Side-chain changes in a minibinder against cytochrome c oxidase subunit VIb

The target was subunit VIb of cytochrome c oxidase from Agaricomycetes fungi. Its site was a helical surface where aromatic side chains lay among charged ones, many of them arginines.

Target sequence: MGWFSSSKPQQPDAASRSDRQKCWDSRDAYFKCLDAAGILTPGEETGARCKAENEVYEQNCAKSWIDYFNKRRVLAEQQKSVLIQADNQRHSARK

Starting binder, 92 residues: SEEEMRELAKQLEKLVSILKEDGLEDDESVRMLTEMTENFKADYGGNEKMIREVLGMIMDELKDLEANDKVSEEGKELIRKSMASINKIMAQ

Folding the sequences together gives this model.
Amino acid sequence: MGWFSSSKPQQPDAASRSDRQKCWDSRDAYFKCLDAAGILTPGEETGARCKAENEVYEQNCAKSWIDYFNKRRVLAEQQKSVLIQADNQRHSARK
Amino acid sequence: SEEEMRELAKQLEKLVSILKEDGLEDDESVRMLTEMTENFKADYGGNEKMIREVLGMIMDELKDLEANDKVSEEGKELIRKSMASINKIMAQ
């Protein structure tokens, strides 16, 4: 009980399902924009690329959730690289 | 402990399956729970900060699903068990 009350990402009075859904939807729009631009790491975009999407994302999500989602995106791509390497090693071990 | 986290991950996967059988496969909380469960499985091996964040997100969705009248009693019981498991892990 105390842990969740004190350590949970921000606890706004309006942490409704609708507010969380706005956060997740804006995250998806921003990440989709990054995907279309070929950018893996949030924050590496240049100029005005994906600026509007990022502003909505940062406006709708708590900072700690933004940090989590951004790291998760990068780690997911790294985890794909590890899985591909393991699969290649199985194929290379054929005799 | 890592064993408790593996057990929680199995519980959450079963819960997602029950919720889909309850007709909630298109529900946003179920979709998010599914994503967060996969993220939790990827994180529980060593990234404590990310584990804390994803379990908090899972808890938020579980609270909403517990209040959802479409969820079967089997689903609600597993939701309550999963919430208790999360609390236990986070107290460690």

All structures and outcomes described here came from computation, not experiment. Each variant was made from the best design up to that point, called the parent sequence, and every change was in the binder.

Glu28Val with Met36Ser, both in helix 2, was predicted to enhance affinity over the start. Valine still lay against target Gln21 but removed a negative charge near target Asp25, while position 36 went from grazing target Phe69 to grazing Trp24. Either change could have helped, and both were carried forward.

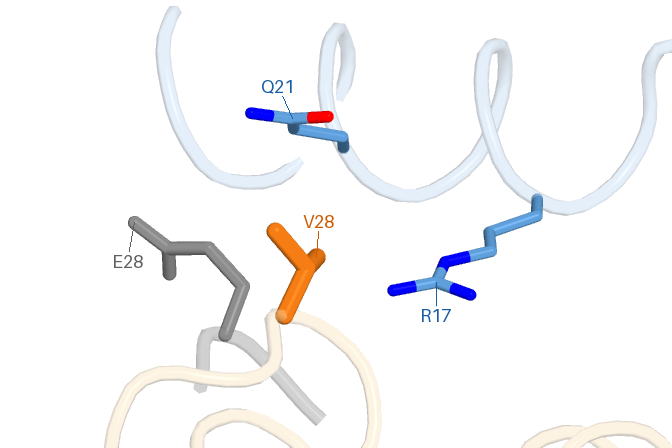
Glu28Val beside target Arg17 and Gln21, with the old side chain gray, the new one orange and target residues blue. Here and below, any dashes link polar atoms that lie close in one sampled model; some don't hold up in repeat predictions, and the text doesn't count them.

For Glu35Arg, Val54Glu and Glu61Asp, the computed result was a large loss of binding, with no reliable placement of the binder. In the parent sequence, Glu35 and Glu61 formed salt bridges with target Arg27 and Arg20, and Val54 touched target Tyr68. Charge repulsion and the loss of a nonpolar contact were plausible causes.

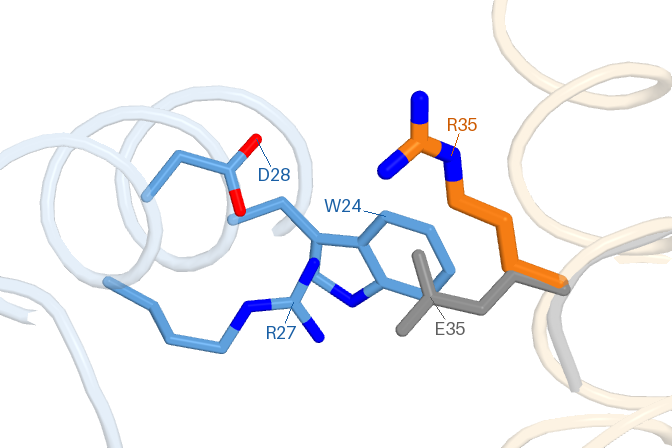
Glu35Arg overlaid on the parent pose, near target Trp24, Arg27 and Asp28.

With Ser29Asp and Met57Val, binding was expected to fall sharply, and the complex could not be modelled with confidence. Ser29 had only brushed the target, but Met57 in helix 3 had reached target Trp65, Tyr68 and Phe69. Valine may have been too short for that aromatic cluster.

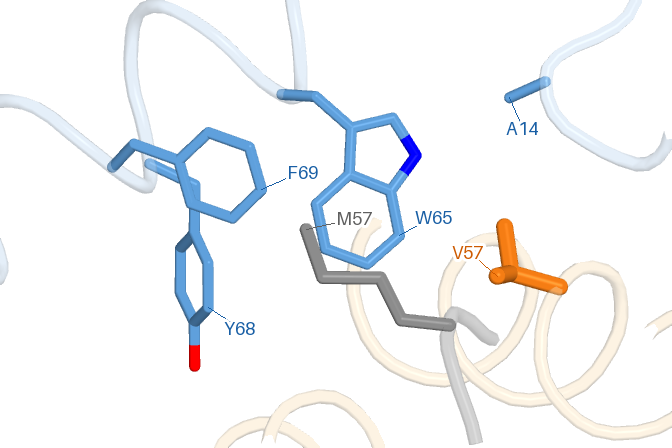
Met57Val with target Ala14, Trp65, Tyr68 and Phe69.

Val28Ser with Glu66Leu left predicted affinity about unchanged. Serine kept the contact with target Gln21 and added a hydrogen bond to Arg17, while position 66 made no lasting contact in either form. Neither change was kept.

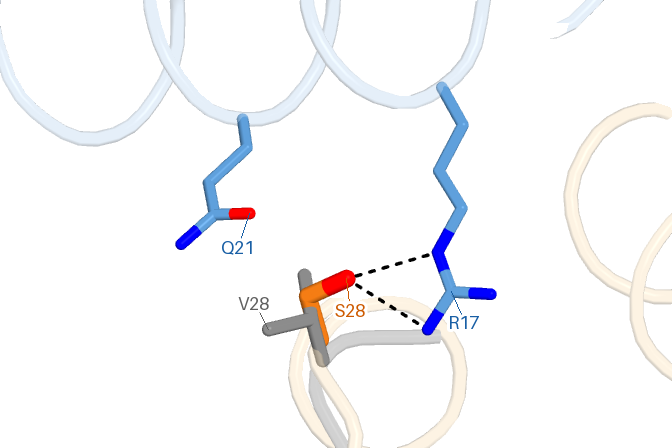
Val28Ser beside target Arg17 and Gln21.

Met5Lys, Met32Phe and Glu53Thr were predicted to roughly preserve affinity. Position 5 lay outside the interface, and Phe32 stayed on target Trp24 while trading Arg20 for Gln21. Thr53 gave up hydrogen bonds to target Ser64 and Trp65 but still met Tyr68, suggesting that those bonds were dispensable. The parent sequence stood.

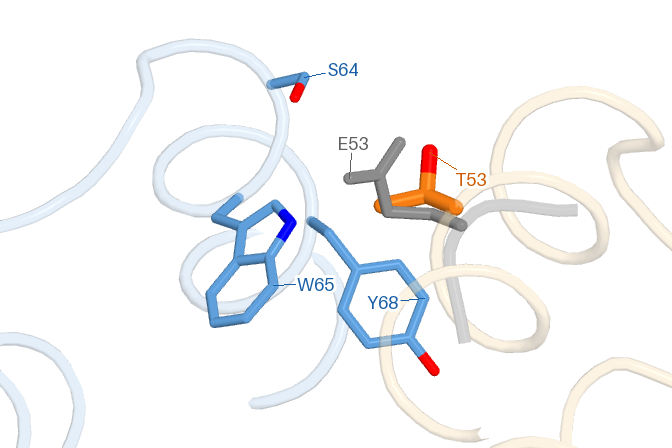
Glu53Thr with target Ser64, Trp65 and Tyr68.

For Glu53Asp, Val54Ile and Glu61Gln, all in helix 3, the result was a loss in modelled binding. Positions 53 and 54 remained against target Tyr68, although the shorter aspartate lost the glutamate's hydrogen bonds. Neutral Gln61 forfeited the salt bridge to target Arg20, perhaps the greater cost.

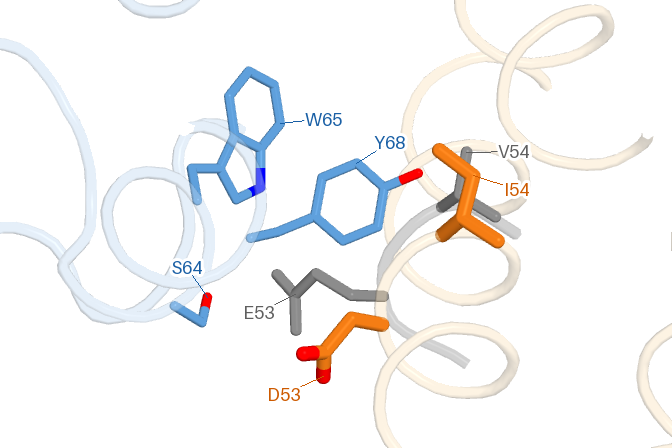
Glu53Asp and Val54Ile near target Ser64, Trp65 and Tyr68.

Once Ser36Val and Asn39Tyr were introduced, expected binding dropped far below that of the parent sequence. Ser36 had skimmed target Trp24, and Asn39 had rested against target Arg72. Larger side chains might have crowded this face of helix 2, but there was no trustworthy pose to show it.

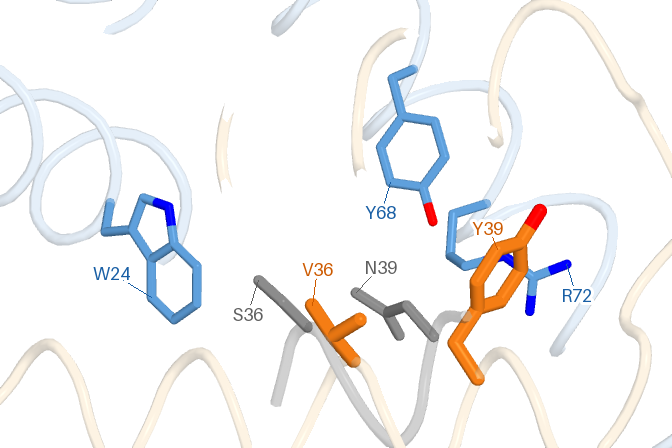
Asn39Tyr and Ser36Val overlaid on the parent pose, with target Trp24, Tyr68 and Arg72.

Ser29Glu with Asp43Trp greatly lowered predicted affinity and left the binder's position uncertain. Asp43 in helix 2 had made a hydrogen bond to target Tyr68 and a salt bridge to Arg72. Bulky, uncharged tryptophan probably could not replace that pairing, though Glu29 may have contributed.

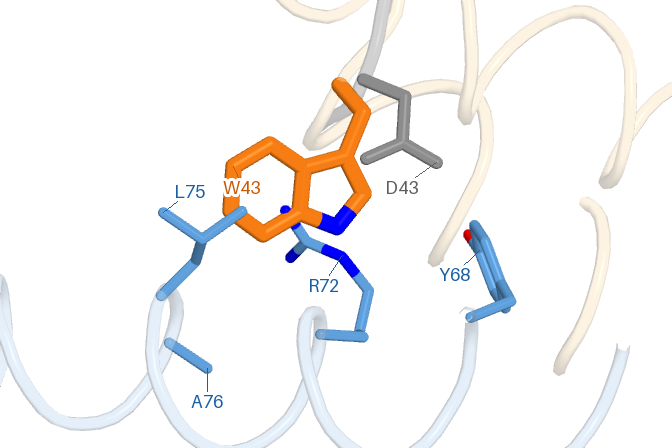
Asp43Trp overlaid on the parent pose, with target Tyr68, Arg72, Leu75 and Ala76.

Ser29Ala with Asp60Gly was predicted to reduce affinity severely. Ala29 made only a faint contact with target Arg17, and position 60 exchanged packing against target Arg20 for a backbone hydrogen bond. Glycine removed an acid beside an arginine and may also have loosened helix 3.

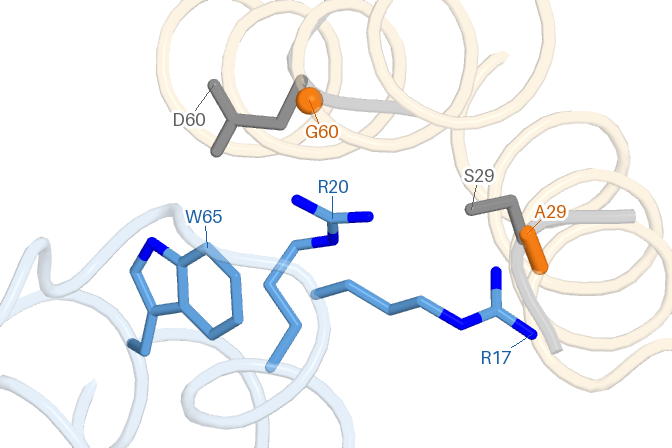
Asp60Gly and Ser29Ala with target Arg17, Arg20 and Trp65.

For Ser36Asn with Asp43Asn, the outcome was a large loss of computed binding, without a dependable pose. Asparagine has nearly the shape of aspartate but no charge, which again hinted that the salt bridge to target Arg72 mattered. Enlarging position 36 beside target Trp24 was another possible cause.

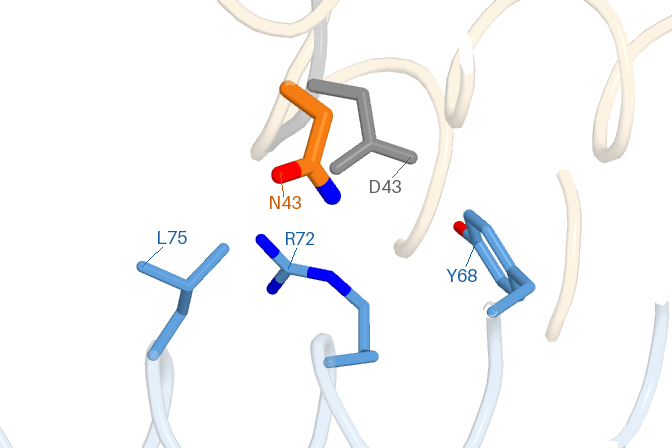
Asp43Asn overlaid on the parent pose, near target Tyr68, Arg72 and Leu75.

With Val28Glu, Asn47Glu and Glu53Ile, binding was expected to increase. Loop position 47, previously free of the target, gained a salt bridge to target Lys71. Ile53 dropped the hydrogen bonds to target Ser64 and Trp65 and offered Tyr68 a nonpolar surface, plausibly a better match for the ring. Position 28 regained its starting glutamate, still against target Gln21, so valine was not essential there. This variant became the parent sequence.

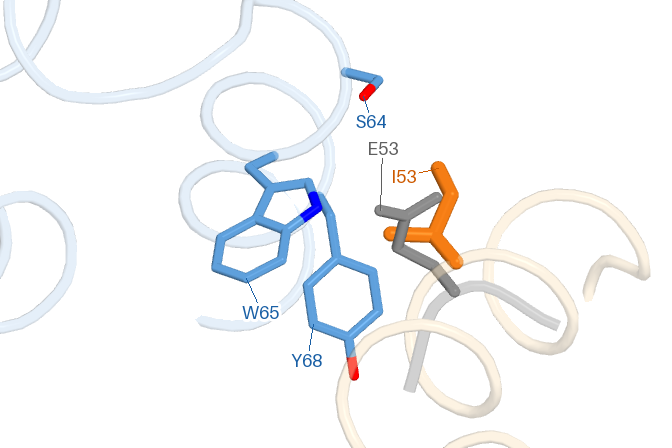
Glu53Ile with target Ser64, Trp65 and Tyr68.

Glu28Ser with Met57Ile lowered predicted affinity. Ser28 swapped contact with target Gln21 for a hydrogen bond to Arg17, and Ile57 touched the same aromatic residues as methionine. The contacts gave no clear explanation, but since Ser28 had been tolerated earlier, branched isoleucine may have fitted less well than flexible methionine.

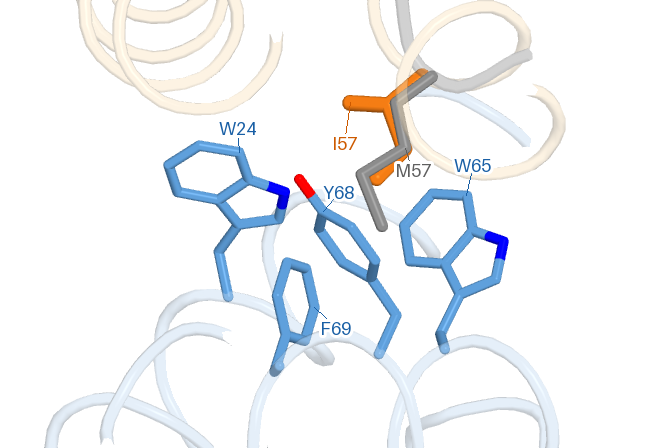
Met57Ile among target Trp24, Trp65, Tyr68 and Phe69.

The loop changes Tyr44Ile and Glu47Lys were predicted to enhance affinity. Position 44 had no persistent target contact before or after, and Lys47 lost the salt bridge to target Lys71. The contacts did not explain the gain, though that bridge was evidently not required. Both changes entered the parent sequence.

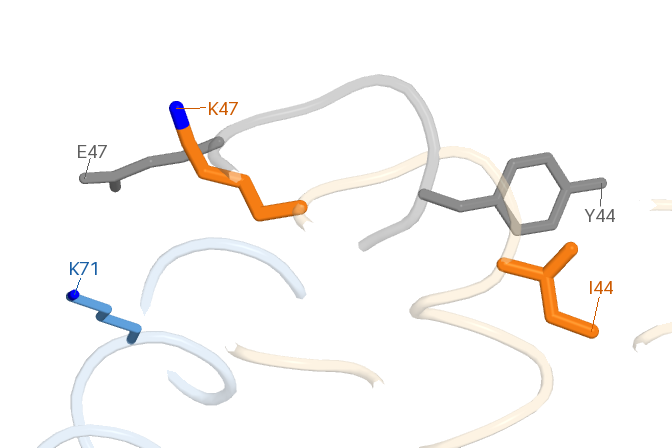
Glu47Lys and Tyr44Ile with target Lys71.

For Glu35Gln, Ser36Met and Met50Phe, modelled binding showed a large loss. Gln35 reduced the salt bridge with target Arg27 to a hydrogen bond and left Trp24, while Met36 merely grazed target Phe69. Met50 in helix 3 had spanned target Tyr68, Lys71, Arg72 and Leu75, but the rigid phenylalanine missed Arg72 and Leu75. These losses may have added up.

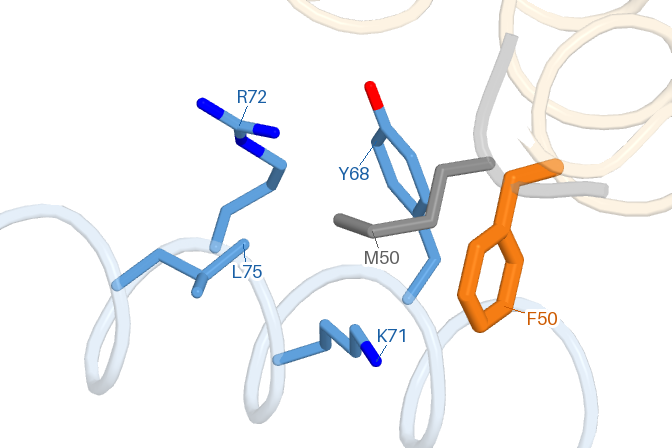
Met50Phe with target Tyr68, Lys71, Arg72 and Leu75.

Once Asp27Ile, Met32Val and Val54Leu were made, binding was expected to decrease steeply. Loop residue 27 lost its salt bridge to target Arg17, and the shorter Val32 kept target Trp24 but no longer reached Arg20. Leu54 stayed on target Tyr68, so the lost arginine contacts seemed the likelier cause.

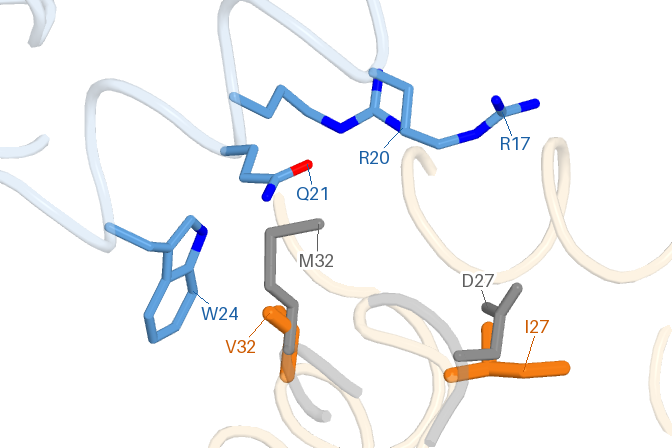
Met32Val and Asp27Ile near target Arg17, Arg20, Gln21 and Trp24.

Glu28Asn with Asp64Leu cut predicted affinity heavily. Asn28 stayed against target Gln21 and added a hydrogen bond to it. Leu64 in helix 3 leaned on target Arg17 but gave up the salt bridge to Arg20, probably the main cost, since position 28 had accepted varied side chains.

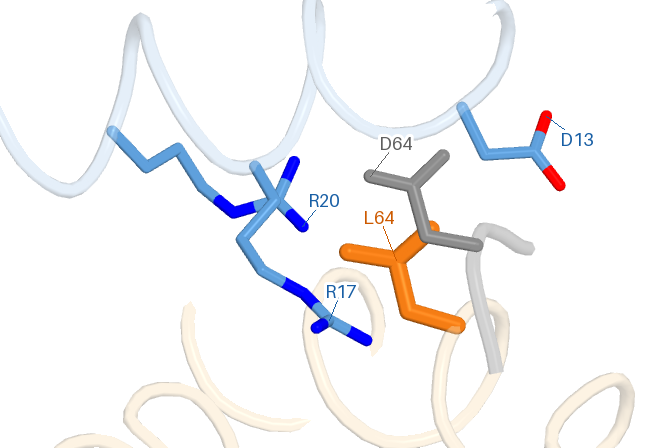
Asp64Leu with target Asp13, Arg17 and Arg20.

The best design carried Met36Ser, Tyr44Ile, Asn47Lys and Glu53Ile relative to the start. It was predicted to bind far better, with a confidently modelled interface.

Final sequence: SEEEMRELAKQLEKLVSILKEDGLEDDESVRMLTESTENFKADIGGKEKMIRIVLGMIMDELKDLEANDKVSEEGKELIRKSMASINKIMAQ

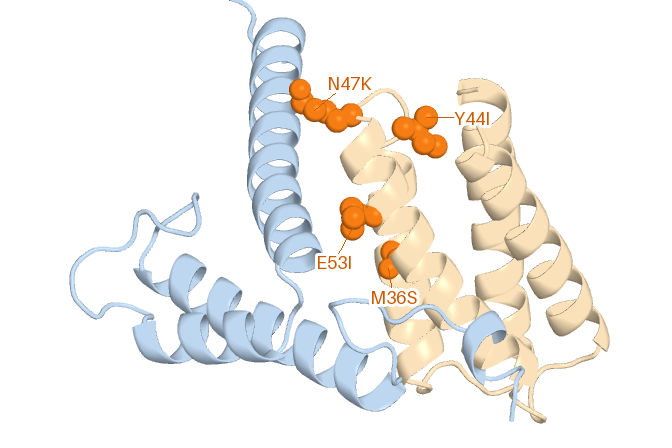
The final complex, with the target pale blue, the binder pale orange and side chains that differ from the start as orange spheres.

Overall, the predictions favored nonpolar side chains on the target's aromatic residues, bordered by acids facing its arginines, although changes always came in groups and each position's role remained an inference. In the binder, flexible Met32, Met50 and Met57 covered target Trp24, Trp65, Tyr68 and Phe69 between them, with Ile53 and Val54 also on Tyr68. Binder Asp27, Glu35 and Asp43 paired with target Arg17, Arg27 and Arg72 respectively, while binder Asp60, Glu61 and Asp64 gathered around target Arg20.

The predictions also favored keeping serine at binder positions 29 and 36 and asparagine at 39, and left more freedom at 28, 47 and 53. They argued against neutralizing or reversing the acids that faced arginines, putting a charge at 54 or glycine at 60, and replacing the interface methionines with branched side chains or, at position 50, a rigid ring.